The surface covered by this nanobody lay mostly on the β-strands of elongation factor 1-beta from Candidatus Micrarchaeota. It combined a hydrophobic patch, including a phenylalanine on a loop, with a polar strand rich in glutamates. The structures and effects on binding described here all came from prediction, so they are plausible estimates rather than measurements.

Target sequence, possibly one domain of the protein: MGTAAVIIKVFPESPEMLEKVKCSIQNELKPYKLEEEEVAFGMKALKVTILVKDSSGGSDIEEKLKKIPGVSEVQTEEVTLI

Starting nanobody: QVQLVETGGGLVQPGGSLRLSCTASGYAASMYIDNWVRQAPGKGLEWLSGIFNRSGGTYYVDSVKGRFTISRDNAKNTLYLQMNSLQPDDTAVYFCARVDFGPGGDEYEYWGQGTQVTVSS

Computed backbone of the complex, before any changes:
């Protein structure tokens, strides 16, 4: 099929962990894009864009992200065919 | 479509404890953060604590860490704030608020009406 862009929001377990989590995601998953995003109440999250062939790989990505030290929660926001 | 109702406020002496409850009804997104926010007389809103519905992960502002504990009972769809070692400057209206994370990354905020907590001798 084609390539899909999977966009996942990643919440650190504390503000102090944000940079460490960001570095770990960069090194371990090498995402297509990694951005900081402000969410409600001044909290910050990471917006991770990963390219996959065939969208069936998306759930595996959430599992990998949840295992990174300092990650509290992940949510897939979007899967878009490119 | 989400309704939030706080209960448990009241008058308490310094050093005392109080447990606030917030019952949610209506539609629930698959992922949301429930929060406690307070507003002291003549002051702006101060966020205190949040909890993720799926992971149960908790956040606290430093000023209440160790004294306040946020928790959820998912079966009752109820959010709690256990407040210990209360002092007069904890006097405020306490609100529960929910942030839903919808498809495409949209965020929606829902607020309760607030419950008054007064700490005075």
């Amino acid at each position: 099929m084609g390539t899909a862009a999977v966009i996942i929001k990643v919440f650190p377990e504390s503000p102090e962990m944000l940079e460490k989590v960001k570095c770990s995601i960069q090194n371990e998953l090498k995402p297509y894009k990694l951005e900081e995003e402000e969410v409600a109440f001044g909290m910050k999250a990471l917006k991770v864009t990963i390219l996959v062939k065939d969208s069936s790989g998306g759930s595996d990505i959430e599992e990998k992200l949840k295992k990174i030290p300092g990650v509290s929660e992940v949510q897939t926001e979007e899967v878009t065919l490119i | 479509q989400v309704q939030l109702v706080e209960t448990g406020g009241g008058l308490v002496q310094p050093g005392g404890s109080l447990r606030l409850s917030c019952t949610a009804s209506g539609y629930a997104a698959s992922m949301y953060i429930d929060n406690w926010v307070r507003q002291a007389p003549g002051k702006g809103l101060e966020w205190l604590s949040g909890i993720f519905n799926r992971s149960g992960g908790t956040y606290y502002v430093d000023s209440v860490k160790g004294r306040f504990t946020i928790s959820r009972d998912n079966a009752k769809n109820t959010l709690y704030l256990q407040m210990n070692s209360l002092q007069p400057d904890d006097t405020a209206v306490y609100f529960c608020a929910r942030v839903d994370f919808g498809p495409g990354g949209d965020e929606y905020e829902y607020w309760g009406q607030g419950t008054q907590v007064t700490v005075s001798s």

Residues are numbered sequentially along each chain, not by an antibody scheme. In the starting model, target F41 was surrounded by binder N35, V37, W47, A97, V99 and W111, while target F11 met binder M31, I33, F52 and F101. Along the polar strand, R54 and S55 of the binder's CDR2 engaged target S72, E73 and V74, and the CDR3 backbone hydrogen-bonded to target Q75 and E77. Binder E107 formed a salt bridge with target K9. This design was the first baseline, meaning the best design so far, and all substitutions were made in the binder.

## Mutant 1: S55T

S55T in CDR2 was predicted to be deleterious. The serine had hydrogen-bonded to target E73 and to the backbone of target S72, whereas the threonine mutant could not be placed reliably on the target. Threonine keeps the hydroxyl, so its extra methyl group may have crowded the site or altered the preferred shape of the loop.

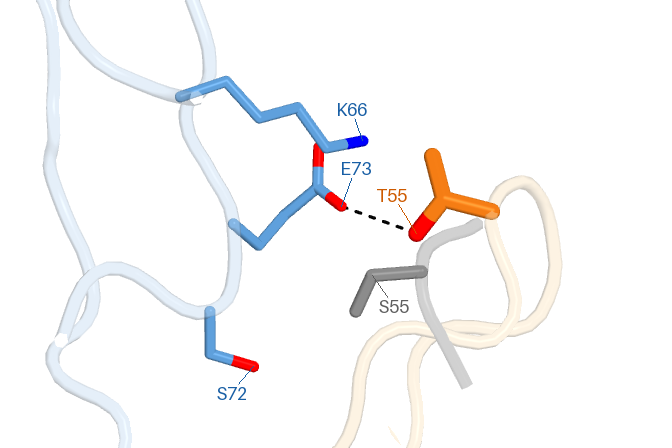
S55T near target K66, S72 and E73, with the old side chain in gray, the new one in orange and target residues in blue. Only one of the repeated predictions is pictured each time, with dashes for its possible hydrogen bonds; a bond that most other predictions lack is treated as absent in the text.

## Mutant 2: S55H and G105Y

With S55H in CDR2 and G105Y in CDR3, the nanobody was predicted to bind worse. Histidine replaced the serine that bonded to target S72 and E73, and tyrosine replaced a glycine that had only grazed target K9 and E77. Either ring might have been hard to accommodate, but the model was too uncertain to assign a cause.

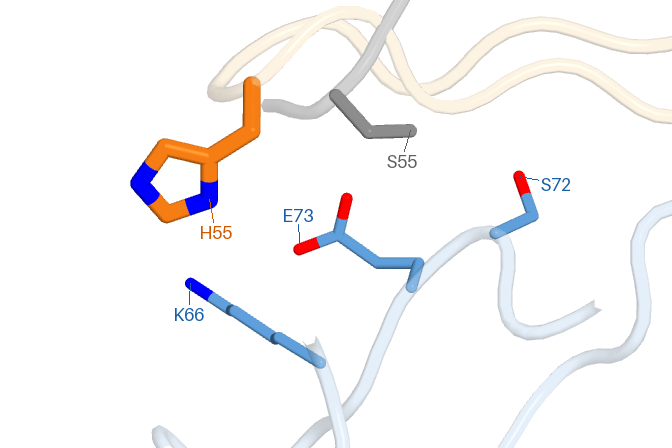
S55H beside target K66, S72 and E73.

## Mutant 3: M31Y

The modelled interface deteriorated with M31Y in CDR1. Methionine had rested against target F11, E73 and Q75, and no dependable binding arrangement emerged for tyrosine. A rigid aromatic ring probably fitted this space less easily than a flexible aliphatic chain.

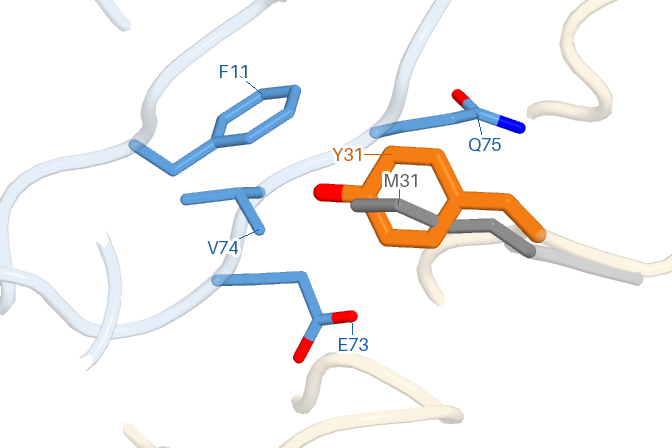
M31Y laid onto the earlier design's pose, with target F11, E73, V74 and Q75.

## Mutant 4: G57T and P103Y

The combination of G57T in CDR2 and P103Y in CDR3 was predicted to be beneficial. Where glycine had scarcely reached target S72, threonine hydrogen-bonded to it and lay against both it and target E13. Y103 made no consistent contact, replacing a proline that had brushed target E77. Nearby, binder F52 lost its packing with target S72, and binder S55 lost a hydrogen bond to target E73. The new threonine contacts offered the likelier explanation, although neither substitution was tested alone. Both entered the baseline.

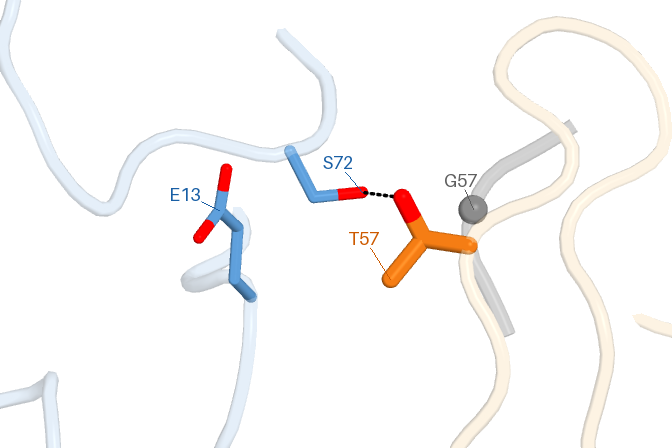
G57T with target E13 and S72.

## Mutant 5: M31S and S55K

M31S together with S55K was predicted to be strongly deleterious. The baseline had used M31 to cover target F11, E73 and Q75, and S55 to bond to target S72 and E73. The mutant gave no trustworthy complex to compare. Serine may have offered too little nonpolar surface, and lysine may have been too long despite a charge suited to the nearby glutamates.

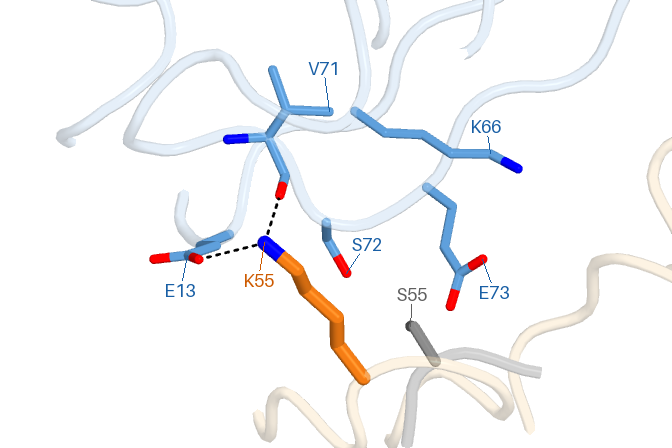
S55K among target E13, K66, V71, S72 and E73.

## Mutant 6: G105R

The G105R mutant was predicted to bind worse. Glycine had made glancing contact with target K9 and E77, and arginine only skimmed E77, forming no salt bridge. Binder E107 lost its hydrogen bond to the backbone of target A40, while binder R54 and Y59 lost packing with target E73 and S14, respectively. CDR3 may have needed the flexibility of glycine here.

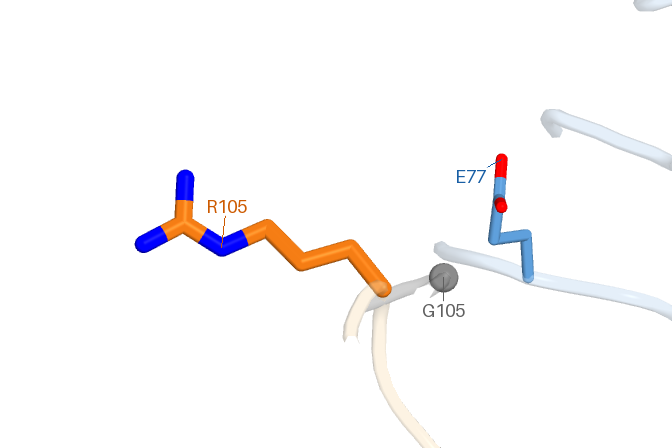
G105R and target E77.

## Mutant 7: M31L

The modelled interface improved with M31L. Leucine touched the same target residues as methionine: F11, E73 and Q75. Around it, binder S55 gained packing and a hydrogen bond with target E73, and the backbone of binder F101 regained a hydrogen bond to target Q75. Binder R54 and Y59 gave up packing with target E73 and E13, respectively. The compact aliphatic side chain may have let its neighbours settle better against the polar strand. M31L was carried forward.

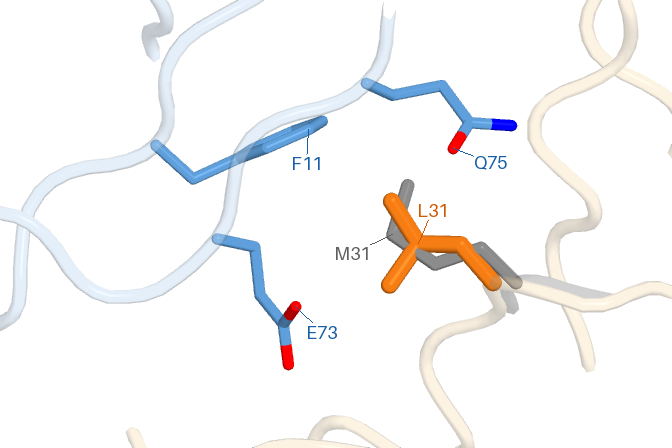
M31L with target F11, E73 and Q75.

## Mutant 8: L31W

L31W was predicted to make binding much worse. Leucine had fitted against target F11, E73 and Q75, but with tryptophan the placement of the nanobody became uncertain. Together with the tyrosine result, this suggested that position 31 had little room for a large ring.

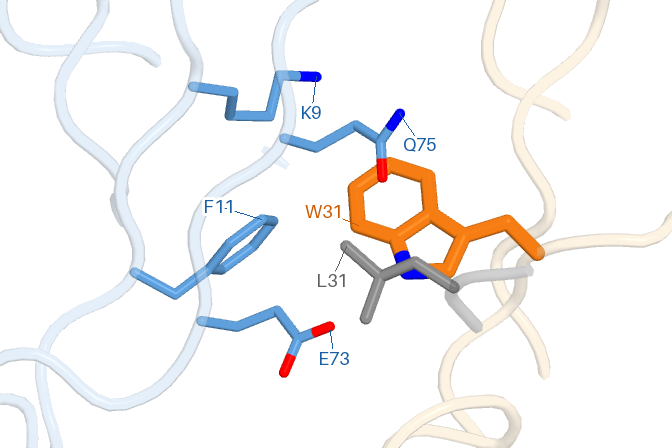
L31W near target K9, F11, E73 and Q75.

## Mutant 9: S55Y and F101Y

Pairing S55Y with F101Y in CDR3 was predicted to be deleterious. Y55 kept the backbone hydrogen bond to target E73 and bonded to target K66, but lost the serine's side-chain bonds to target S72 and E73. Y101 behaved like phenylalanine, contacting target F11 and V39 and bonding through its backbone to target Q75. Binder S30 also gained a bond to that glutamine. The contacts pointed toward position 55, though a cost from Y101 could not be excluded.

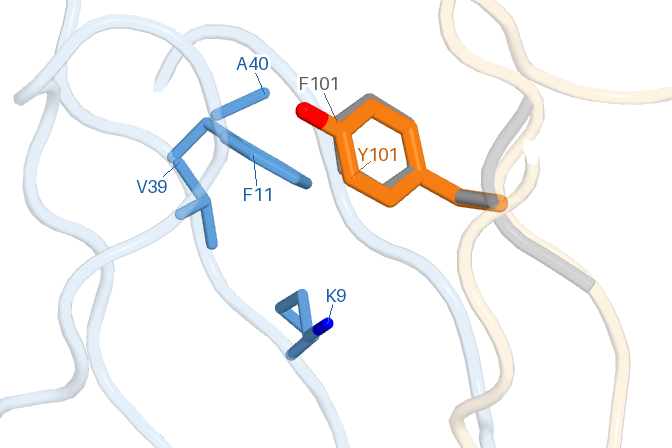
F101Y with target K9, F11, V39 and A40.

## Mutant 10: L31W and N35H

With L31W and N35H in CDR1, the modelled interface deteriorated sharply. L31 had contacted target F11, E73 and Q75, and N35 had bordered target F41, but their replacements could not be located with confidence. Since L31W alone had already caused a large predicted loss, little could be learned about histidine.

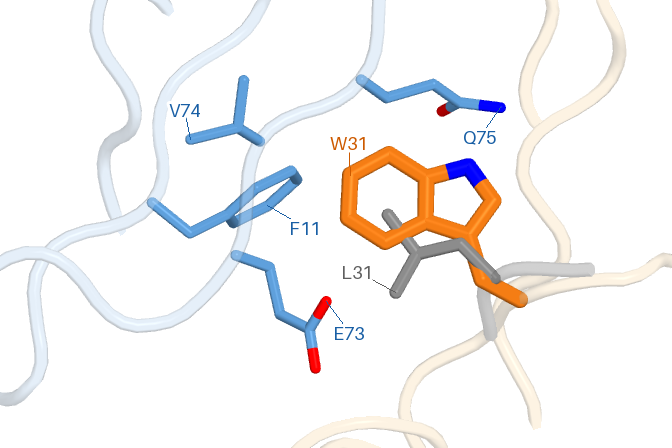
L31W beside target F11, E73, V74 and Q75.

## Mutant 11: T57R and Y103R

The double mutant T57R and Y103R was predicted to bind worse. R57 stayed against target E13 but lost the threonine's contacts with target S72, and binder S55 also lost its bond to that serine. In this baseline, Y103 lay against target E77 and E78 and bonded to the backbone of target V79, whereas R103 merely grazed E77. Neither arginine formed a salt bridge, so the added charge apparently did not repay the lost fit.

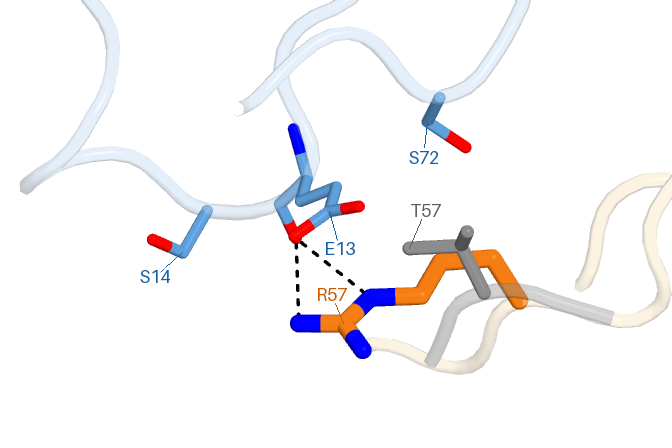
T57R with target E13, S14 and S72.

## Mutant 12: S30D

S30D in CDR1 was predicted to be neutral. Serine had only brushed target Q75, and aspartate made no persistent contact, as might be expected at the rim of an interface. The baseline kept S30.

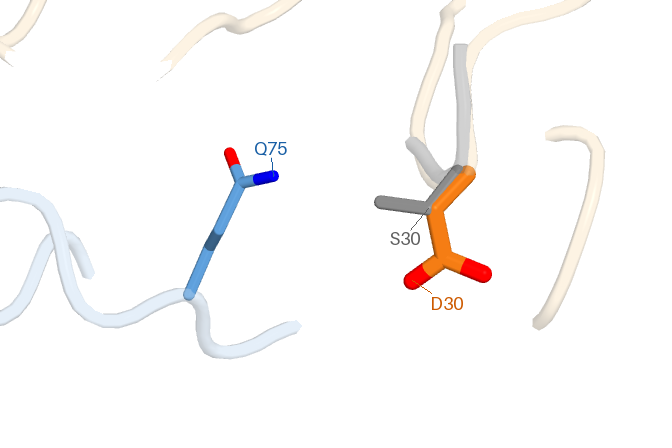
S30D and target Q75.

## Mutant 13: I33L

With I33L in CDR1, the nanobody was predicted to bind better. Both isomers rested against target M43, and binder Y59 recovered its packing with target E13. Moving the side-chain branch may have eased the fit around the hydrophobic methionine, although the contacts explained little of the gain. I33L joined the baseline.

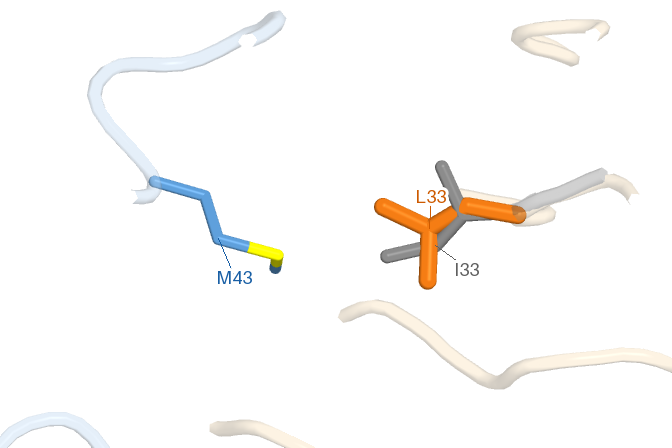
I33L beside target M43.

## Mutant 14: E109I

E109I in CDR3 left predicted binding about the same. Isoleucine settled against target A40, which glutamate had hardly reached, and binder A97 gained contact with target F41. The extra nonpolar contact brought no clear benefit, for reasons the model did not reveal, and the substitution was not kept.

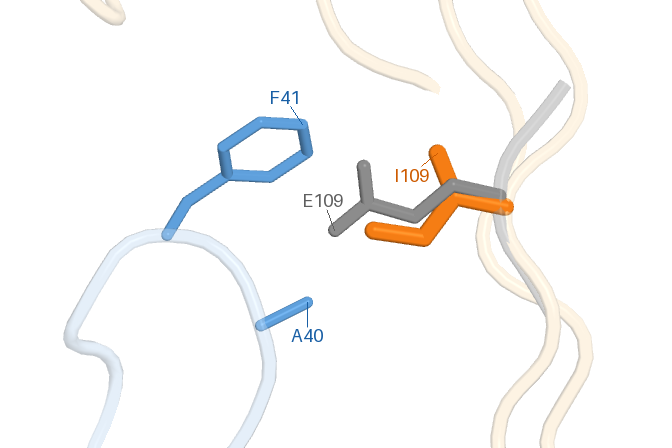
E109I with target A40 and F41.

## Mutant 15: L31F and S55D

L31F combined with S55D was predicted to be strongly deleterious. F31 retained leucine's contacts with target E73 and Q75 and reached target F11, which leucine no longer did in this baseline. D55 still bonded to target S72, but lost the side-chain bond to target E73 and put a negative charge beside it. Binder F101 and E107 also lost hydrogen bonds to target Q75 and A40, respectively. Charge repulsion and aromatic bulk were both plausible causes.

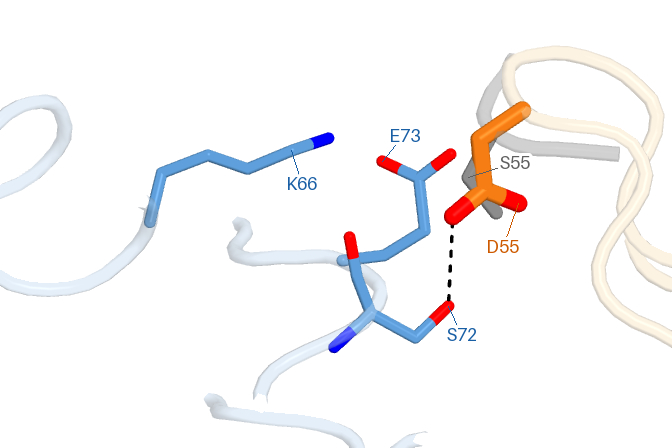
S55D near target K66, S72 and E73.

## Mutant 16: R54E and V99M

The mutant carrying R54E in CDR2 and V99M in CDR3 was predicted to bind far worse. Arginine had formed a salt bridge with target E73 and hydrogen bonds to target Q75 and the V74 backbone. Glutamate kept only a faint contact with E73. M99 still met target A40 but lost valine's contact with target F41, and binder E107 lost its hold on target V39 and A40. Charge reversal probably mattered, but its effect could not be separated from that of V99M.

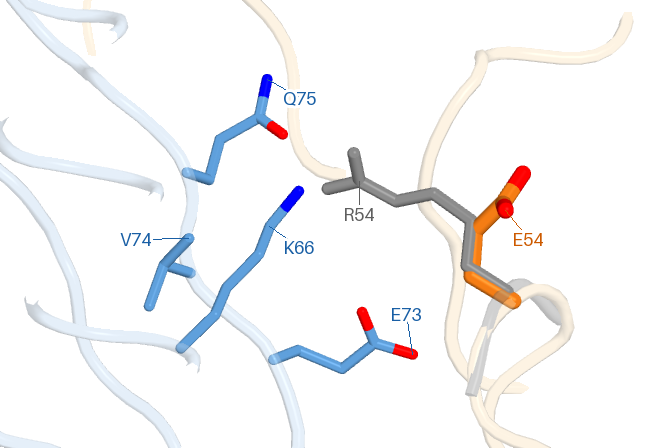
R54E with target K66, E73, V74 and Q75.

## Mutant 17: G102L

G102L in CDR3 was predicted to be neutral. Glycine had no regular partner on the target, and leucine only just reached target Q75. The larger side chain seemed to be tolerated without adding useful contact, and it was not adopted.

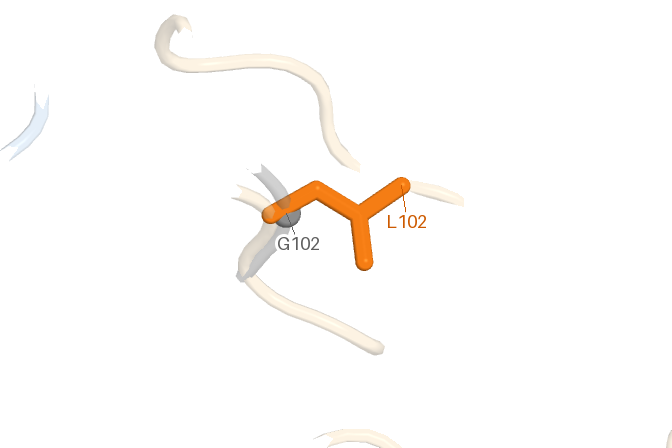
G102L, with no target residue close enough to be drawn.

## The final design and what the target favors

The best design carried M31L, I33L, G57T and P103Y. It was predicted to bind far better than the starting nanobody, and its interface was modelled with confidence.

Final nanobody: QVQLVETGGGLVQPGGSLRLSCTASGYAASLYLDNWVRQAPGKGLEWLSGIFNRSGTTYYVDSVKGRFTISRDNAKNTLYLQMNSLQPDDTAVYFCARVDFGYGGDEYEYWGQGTQVTVSS

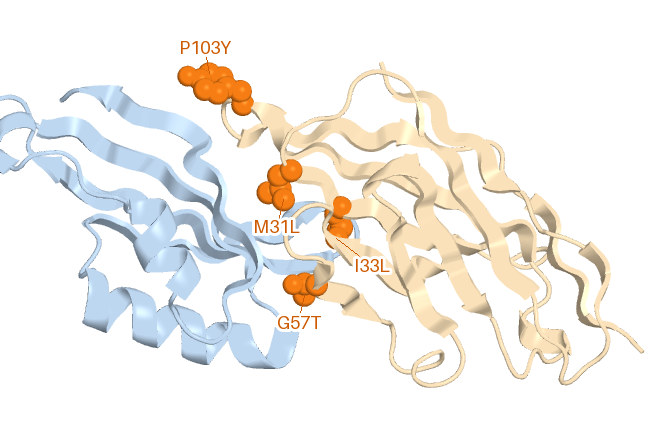
The whole final complex, with the target in pale blue, the binder in pale orange and side chains that differ from the start as orange spheres.

The predictions favored a binder that covered the hydrophobic patch with mostly aliphatic and aromatic side chains. Binder N35, V37, W47, V99 and W111 surrounded target F41, binder F52 and F101 covered target F11, and binder L33 and Y59 met target M43. Alongside them, binder E107 paired with target K9, and the backbone of binder G104 bonded to that of target E77. Most of these positions were never varied alone, so their roles were inferred from contacts. Leucine was the preferred residue among those tried at positions 31 and 33.

Along the polar strand, the favored arrangement had a positive residue at binder position 54 facing target E73, with small hydroxyl side chains, serine at 55 and threonine at 57, bonding around target S72. The predictions argued against large aromatics at 31, arginine at 105 and even threonine at 55. Less directly, paired substitutions argued against acidic residues at 54 or 55, bulky ones at 55, and arginines at 57 and 103. Despite its many glutamates, this surface was predicted to favor close fit and well-placed hydrogen bonds over added positive charge.